# Antibody Fv variants against a RelE/ParE family toxin

The target was a type II toxin-antitoxin system RelE/ParE family toxin from Microbacteriaceae.

Target sequence: MIQTFAENDTERVWQRVHVRKFGPDLQRIANRKLLILDAAETINDLRVPPGNRLEQLQGNRKDQHSIRVNDQWRICFTWTPAGPIDVEITDYH

Starting Fv, with VH and VL each numbered sequentially: VH: EVQLVQSGAEVKKPGASVKVSCKASGYSFRKHDIHWVRQAPGQGLEWIGYIHLSILTTTYRRKFQGRVTMTADTSTSTVYMELSSLRSEDTAVYYCARLDVFVYAPAYWGQGTLVTVSS VL: DVQVTQSPSSLSASVGDRVTITCRSSQSLRDSDGVNFLSWYLHKPGKAPQLLIYEGSNRLSGVPDRFSGSGSGTDFTLTISSLQPEDFATYYCQQEFDFQGTFGQGTKVEIK

Folding the sequences together gives this model.
């Protein structure tokens, strides 16, 4: 289960509360991806569906992973034994 | 194996309330939403609402807003749907169903609970 | 609210027939990433509904390959390529585009 969020807007998307800064469909797509993240028991569960494009980040962020929301946005998080922490919808540019 | 087991049939009078239970097993209870759907005699399937078990929030179809309440007991892995101010048109089989987050659709269904509302 | 309408409301067919059922939505069910929020179910009296197709065209694991879904946006089709005795049932489409699961009115497939 998701333990923490890195920002309020991502938590509002999880709660299905309107977030003005995100595009028309972004909240629906991101909410679905957050449900998948919350349901995952291991990091490898996130390789399905393959459209998630699960990545481990590099360098000083190598303890973080991301899954794809769309071509512009990803969900970044740190995986822990208790579940994902510091979950954030991030502009991937 | 994922299972949803519902409470037994009920007979109610108009104006009463009914509370149907749905006990889940075989998966992590709080990780999947539970939807409620009914079918009245001779009618199609009608969506009532869902409970978001991770944060315990609910969304109800507008026609049921104010008459339906969905709750959960995480210690027993059980969801409840209560429908108040019953009318004869509320006679139906009531189903709980688990949303599968990977297919984004209710994929596992309870056996159904017949609720009969008659005077 | 998003509405979905099925056609026909009933049909008669024989074992081995090809059957098509359509579902039309009052607005597009396709998101900006191209995913269609439409599912198909089979429902028999005395049994729980059974999910067949999700996201418009994806067959659930264990569903026979004679069932296929097609379409996008507002118009969707369920096809049964060769009807079997166990396929006589009522079929429903459901949308979840707006976080509200709206069902079509159903299509009853009866033996001829």
């Amino acid at each position: 289960m998701i333990q923490t969020f890195a920002e309020n807007d991502t938590e509002r998307v999880w709660q299905r509360v309107h977030v003005r800064k995100f595009g028309p469909d972004l909240q629906r797509i991101a909410n679905r991806k957050l449900l998948i993240l919350d349901a995952a028991e291991t990091i490898n569960d996130l390789r399905v569906p393959p459209g998630n494009r699960l990545e481990q980040l590099q360098g000083n962020r190598k303890d973080q992973h991301s899954i794809r929301v769309n071509d512009q946005w990803r969900i970044c998080f740190t995986w822990t034994p208790a579940g994902p922490i510091d979950v954030e919808i991030t502009d991937y540019h | 194996e994922v299972q949803l087991v519902q409470s037994g049939a009920e007979v109610k009078k108009p104006g009463a309330s009914v509370k149907v239970s749905c006990k889940a097993s075989g998966y992590s209870f709080r990780k999947h939403d539970i939807h409620w759907v009914r079918q009245a005699p001779g009618q199609g399937l009608e969506w009532i609402g869902y409970i978001h078990l991770s944060i315990l929030t609910t969304t109800y179809r507008r026609k049921f807003q104010g008459r339906v309440t969905m709750t959960a007991d995480t210690s027993t892995s059980t969801v409840y749907m209560e429908l108040s101010s019953l009318r004869s048109e509320d006679t139906a089989v009531y189903y709980c169903a688990r949303l599968d987050v990977f297919v984004y659709a209710p994929a596992y269904w309870g056996q159904g609970t017949l609720v009969t509302v008659s005077s | 609210d998003v509405q979905v309408t099925q056609s026909p409301s009933s049909l008669s067919a024989s074992v081995g027939d090809r059957v098509t059922i359509t579902c039309r939505s009052s607005q597009s069910l396709r998101d900006s990433d191209g995913v269609n929020f439409l599912s198909w179910y089979l429902h028999k009296p005395g049994k729980a509904p059974q999910l067949l197709i999700y996201e418009g065209s994806n067959r659930l694991s264990g569903v026979p390959d004679r069932f296929s879904g097609s379409g996008s946006g507002t118009d969707f089709t369920l096809t049964i390529s060769s009807l079997q005795p166990e396929d006589f049932a009522t079929y429903y489409c459901q949308q979840e585009f707006d976080f509200q699961g709206t069902f079509g009115q159903g299509t009853k497939v009866e033996i001829k």

Every structure and binding outcome described here came from computation, not from experiment.

## Step 1: VL Phe99→Glu

The VL Phe99→Glu variant was predicted to bind less strongly than the starting design. The CDR-L3 phenylalanine had rested against target Arg28 and Asn31, whereas the glutamate variant could not be placed reliably. A nearby arginine might seem to invite an acid, but charge apparently could not replace the ring. Phenylalanine stayed.

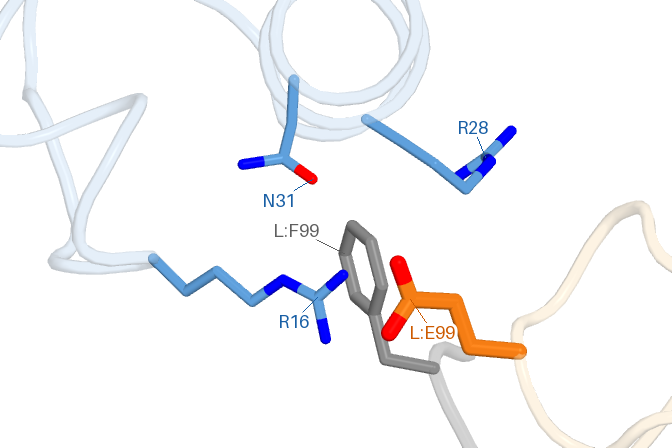
VL Phe99→Glu, with the old side chain in gray, the new one in orange, and target Arg16, Arg28 and Asn31 in blue. Throughout, dashed lines are the polar contacts of just the one model drawn; the text goes by what most predictions agree on, which may be fewer bonds.

## Step 2: VL Phe99→Trp

After VL Phe99→Trp, predicted affinity was level with the starting design. The larger ring kept the contacts with target Arg28 and Asn31 and reached Arg16, while VH Tyr104 picked up target Leu35. The added contact brought no clear advantage, and the mutation was set aside.

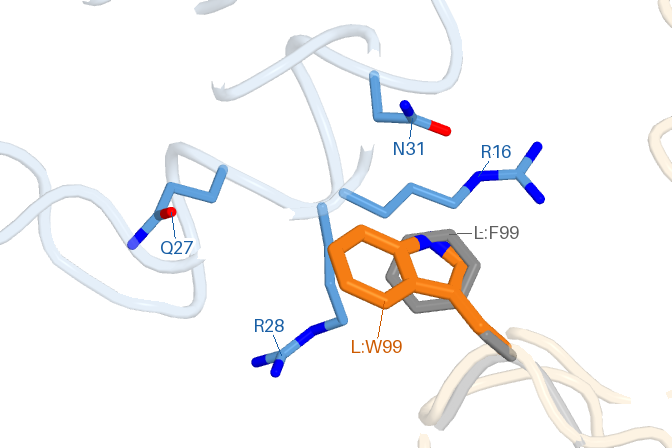
VL Phe99→Trp beside target Arg16, Gln27, Arg28 and Asn31.

## Step 3: VH Asp33→Ser

The computed effect of VH Asp33→Ser on binding was neutral. This CDR-H1 position lost its salt bridge to target Arg16, and serine found no lasting partner. VH His52 shifted from target Arg16 to Leu35, while VL Phe99 met the arginine. The salt bridge therefore seemed dispensable, although aspartate was retained.

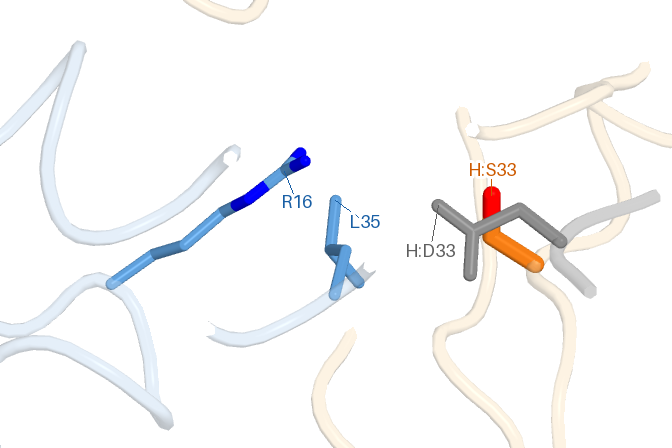
VH Asp33→Ser with target Arg16 and Leu35.

## Step 4: VH Tyr104→Trp

VH Tyr104→Trp was modelled as binding-neutral. The CDR-H3 tyrosine had lain against target Arg32, and tryptophan covered both that residue and Leu35, a helical turn away. Either ring appeared adequate, so tyrosine remained.

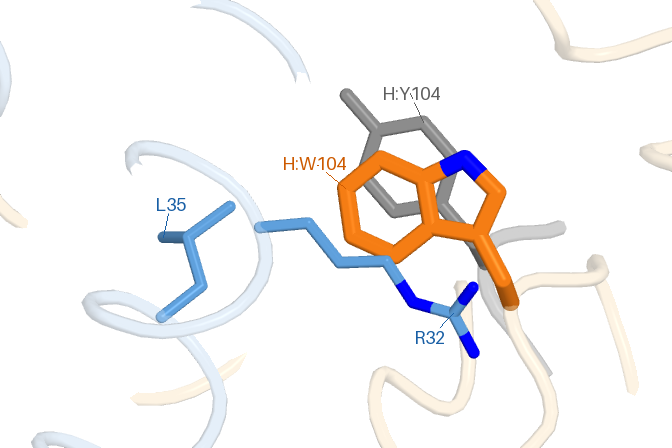
VH Tyr104→Trp near target Arg32 and Leu35.

## Step 5: VH Lys31→Glu

The VH Lys31→Glu variant was expected to bind more weakly than the starting design. In CDR-H1, lysine had touched target Ala39 and hydrogen-bonded to the backbone of Ala40. No dependable arrangement emerged with glutamate, which removed a side-chain donor and may have been repelled by target Asp38 and Glu41. Lysine was kept.

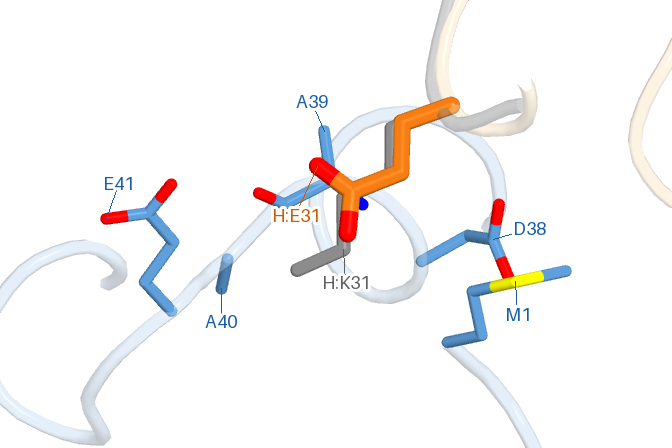
VH Lys31→Glu with target Met1, Asp38, Ala39, Ala40 and Glu41.

## Step 6: VH Ser28→Gly

After VH Ser28→Gly, computed affinity roughly matched that of the starting design. The CDR-H1 serine had only grazed target Glu41, and glycine made no persistent contact, so there was presumably little to lose. The mutation was not adopted.

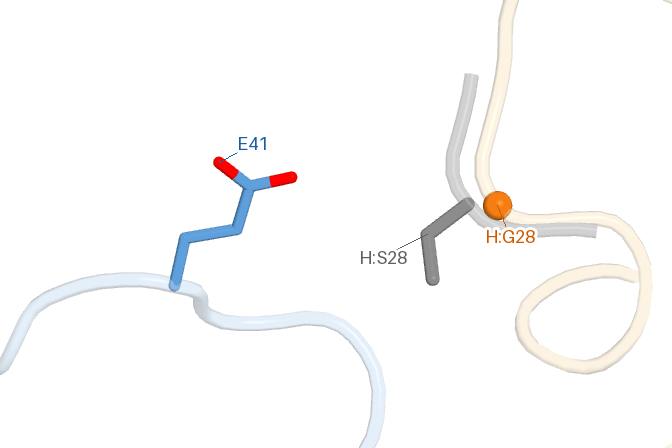
VH Ser28→Gly near target Glu41.

## Step 7: VL Phe99→Tyr

The predicted effect of VL Phe99→Tyr on binding was favorable. The CDR-L3 ring stayed against target Asn31 but exchanged Arg28 for Arg16. Tryptophan had also reached that arginine without benefit, so the contact alone did not explain the gain. A hydroxyl-tipped ring may simply have fitted these polar surroundings better. This variant became the best design so far.

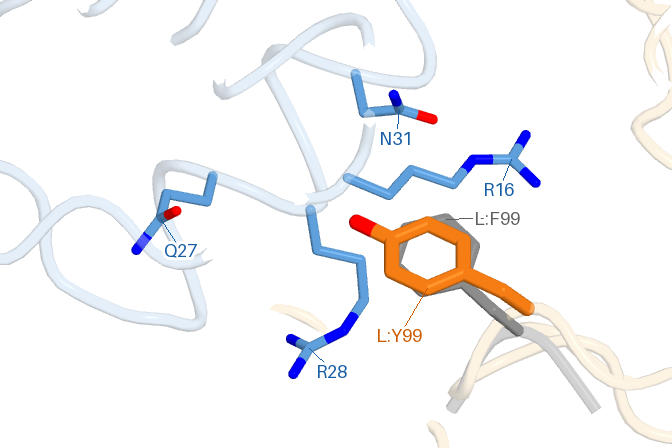
VL Phe99→Tyr among target Arg16, Gln27, Arg28 and Asn31.

## Step 8: VH Val103→Pro

VH Val103→Pro was computed to be binding-neutral against the best design so far. Valine in CDR-H3 had merely brushed target Arg32, and proline held no steady contact. VH Lys31 and VH His52 gained hydrogen bonds to the target backbone at Ala39 and Trp14, respectively, while VH Phe102 moved from target Ile36 to Val48. With no net benefit, valine stayed.

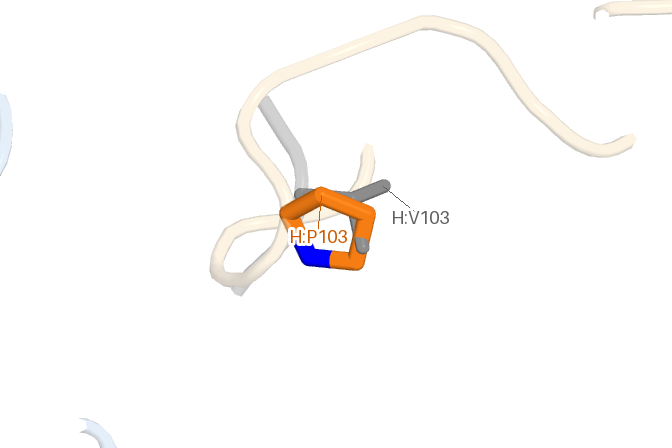
VH Val103→Pro, with no target residue close enough to be drawn.

## Step 9: VL Tyr99→Asp

The VL Tyr99→Asp variant was predicted to bind far less strongly than the best design so far. Tyrosine had packed against target Arg16 and Asn31, but aspartate yielded no trustworthy complex. As with glutamate, an acid seemed a poor substitute for a broad aromatic surface, and it was rejected.

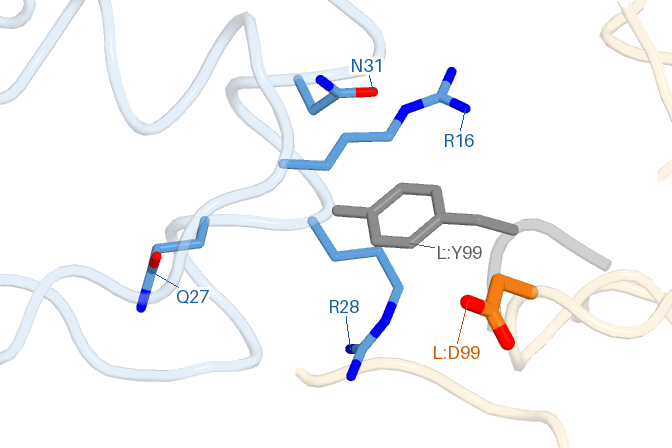
VL Tyr99→Asp, laid onto the earlier design's pose, with target Arg16, Gln27, Arg28 and Asn31.

## Step 10: VL Tyr99→Asn

After VL Tyr99→Asn, the binder showed a large loss in predicted affinity relative to the best design so far. The ring that had met target Arg16 and Asn31 was gone, and the binding geometry was again uncertain. Because asparagine is uncharged, the missing ring offered a better explanation than charge alone for the losses at this position. Tyrosine was kept.

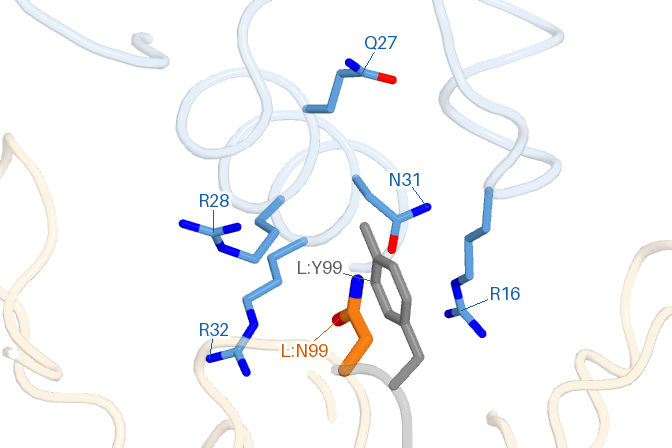
VL Tyr99→Asn with target Arg16, Gln27, Arg28, Asn31 and Arg32.

## Step 11: VH Tyr104→Val

The modelled effect of VH Tyr104→Val on binding was strongly unfavorable. In the best design so far, this CDR-H3 tyrosine spanned target Arg32 and Leu35, while the valine variant could not be positioned with confidence. Since tryptophan had been tolerated, the short, branched valine probably lacked the reach and flat face needed along this helix. It was discarded.

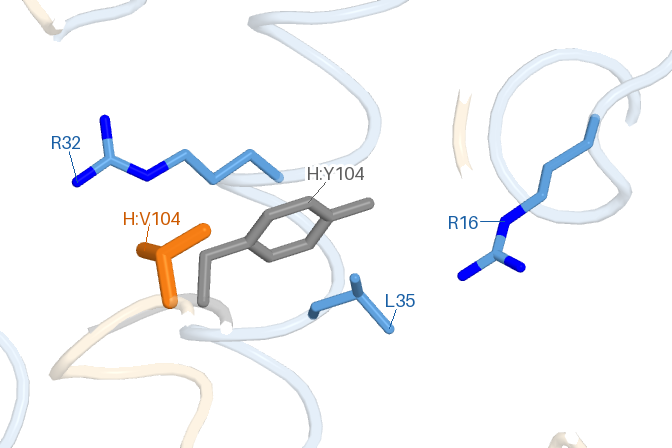
VH Tyr104→Val beside target Arg16, Arg32 and Leu35.

## Step 12: VH Phe102→Tyr

VH Phe102→Tyr was a large predicted gain for binding. The CDR-H3 residue kept its packing against target Ile36 and added a backbone hydrogen bond with target Arg32. VH Lys31 also gained a hydrogen bond to the backbone of target Ala39. The hydroxyl may thus have helped indirectly, by changing how the loops were seated. This variant became the best design so far.

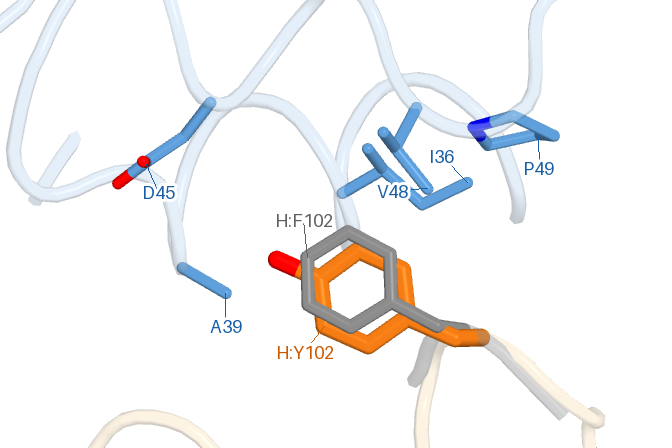
VH Phe102→Tyr with target Ile36, Ala39, Asp45, Val48 and Pro49.

## Step 13: VH Val103→Ser

The VH Val103→Ser variant was expected to bind about as strongly as the best design so far. Serine gave up valine's glancing contact with target Arg32, and VH Tyr102 lost its backbone hydrogen bond to that residue. New packing of VH Val101 against target Ala39, and of VH Tyr102 against target Pro49, may have compensated. Valine remained.

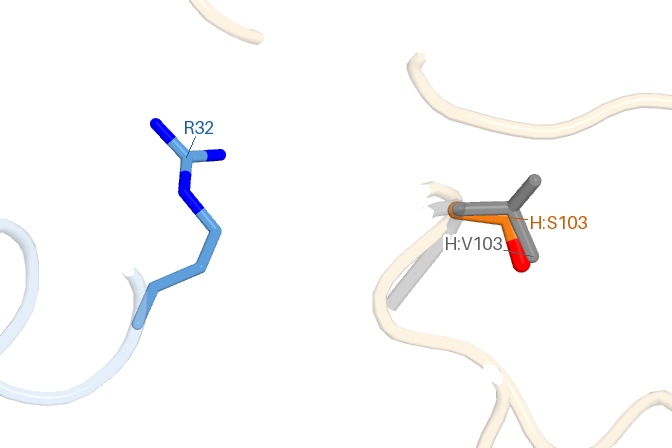
VH Val103→Ser near target Arg32.

## Step 14: VH Asp33→Gln

After VH Asp33→Gln, predicted affinity rose above that of the best design so far. The CDR-H1 salt bridge to target Arg16 disappeared, and glutamine only skimmed target Leu35. Elsewhere, hydrogen bonds formed from VH Ser28 to target Glu41 and from VH Thr59 to target Arg16, and VH Tyr102 reached target Val48. VH Lys31 lost its bond to the backbone of target Ala39, while VH Tyr50 and VH Ser54 stopped packing against target Arg16 and Trp14, respectively.

Serine had removed the same salt bridge without benefit in an earlier background, so the gain perhaps arose from this wider rearrangement, although no single contact explained it. Glutamine was carried forward.

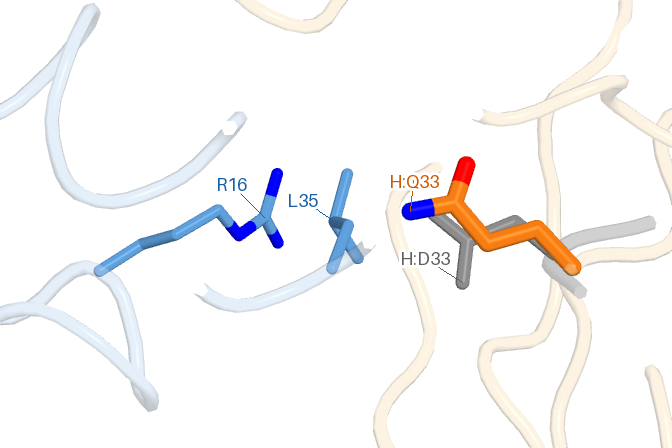
VH Asp33→Gln with target Arg16 and Leu35.

## Step 15: VL Phe37→Tyr

The computed effect of VL Phe37→Tyr on binding was favorable relative to the best design so far. Both rings at this CDR-L1 position lay against target Arg28, and the differences appeared elsewhere. VH Ile55 gained packing against target Gln15, VH Tyr104 replaced VH Thr59 as a hydrogen-bond partner of target Arg16, and VH Tyr102 left target Val48. The local contacts did not reveal why the hydroxyl helped. The mutation was kept.

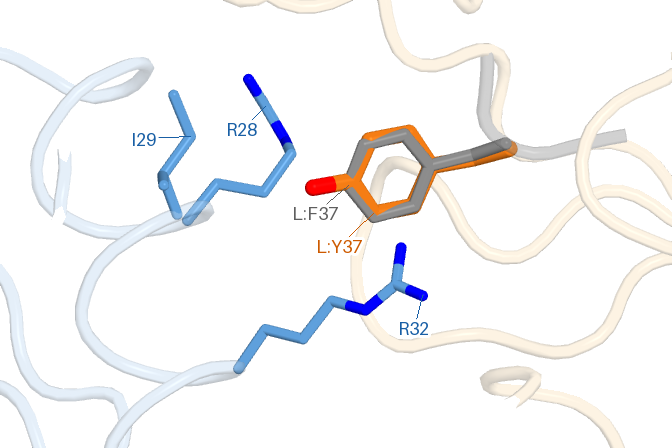
VL Phe37→Tyr beside target Arg28, Ile29 and Arg32.

## The resulting design

The best design overall carried VH Asp33→Gln + VH Phe102→Tyr + VL Phe37→Tyr + VL Phe99→Tyr. It was predicted to bind far better than the start, and its interface was modelled with confidence.

Final sequences: VH: EVQLVQSGAEVKKPGASVKVSCKASGYSFRKHQIHWVRQAPGQGLEWIGYIHLSILTTTYRRKFQGRVTMTADTSTSTVYMELSSLRSEDTAVYYCARLDVYVYAPAYWGQGTLVTVSS VL: DVQVTQSPSSLSASVGDRVTITCRSSQSLRDSDGVNYLSWYLHKPGKAPQLLIYEGSNRLSGVPDRFSGSGSGTDFTLTISSLQPEDFATYYCQQEFDYQGTFGQGTKVEIK

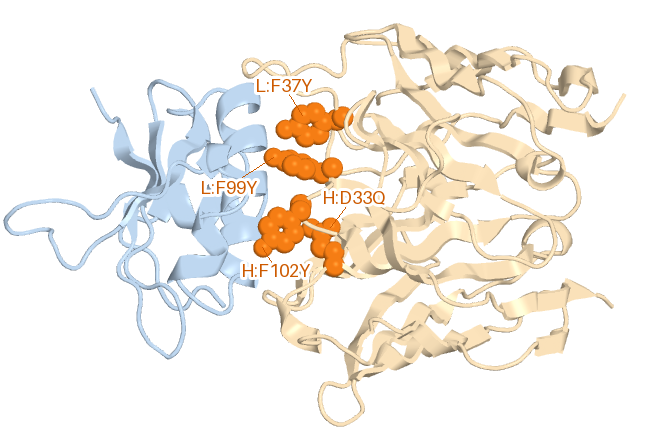
The whole final complex, with the target in pale blue, the binder in pale orange, and side chains that differ from the start as orange spheres.

## What the predictions favored

The predictions favored aromatic side chains against the target's helical surface from Arg28 to Ile36 and the neighboring loop residue Arg16. Tyrosine was preferred to phenylalanine at VL 99 against target Arg16, at VL 37 against target Arg28, and most markedly at VH 102 against target Ile36. VH 104 needed a ring over target Arg32 and Leu35, although tryptophan offered no advantage there or at VL 99.

Polar contacts surrounded this core. VH Lys31 ended with hydrogen bonds to the target backbone and a salt bridge to target Glu41, and glutamine was preferred to aspartate at VH 33. Salt bridges from VL Asp33 to target Arg68 and from VL Glu55 to target Arg32 persisted but were never tested. The mutations tried at VH 28 and VH 103 made little difference.

The predictions argued against glutamate, aspartate or asparagine at VL 99, valine at VH 104, and charge reversal at VH 31. Although the site was rich in arginine, they favored keeping a ring at VL 99 over trading it for a complementary charge.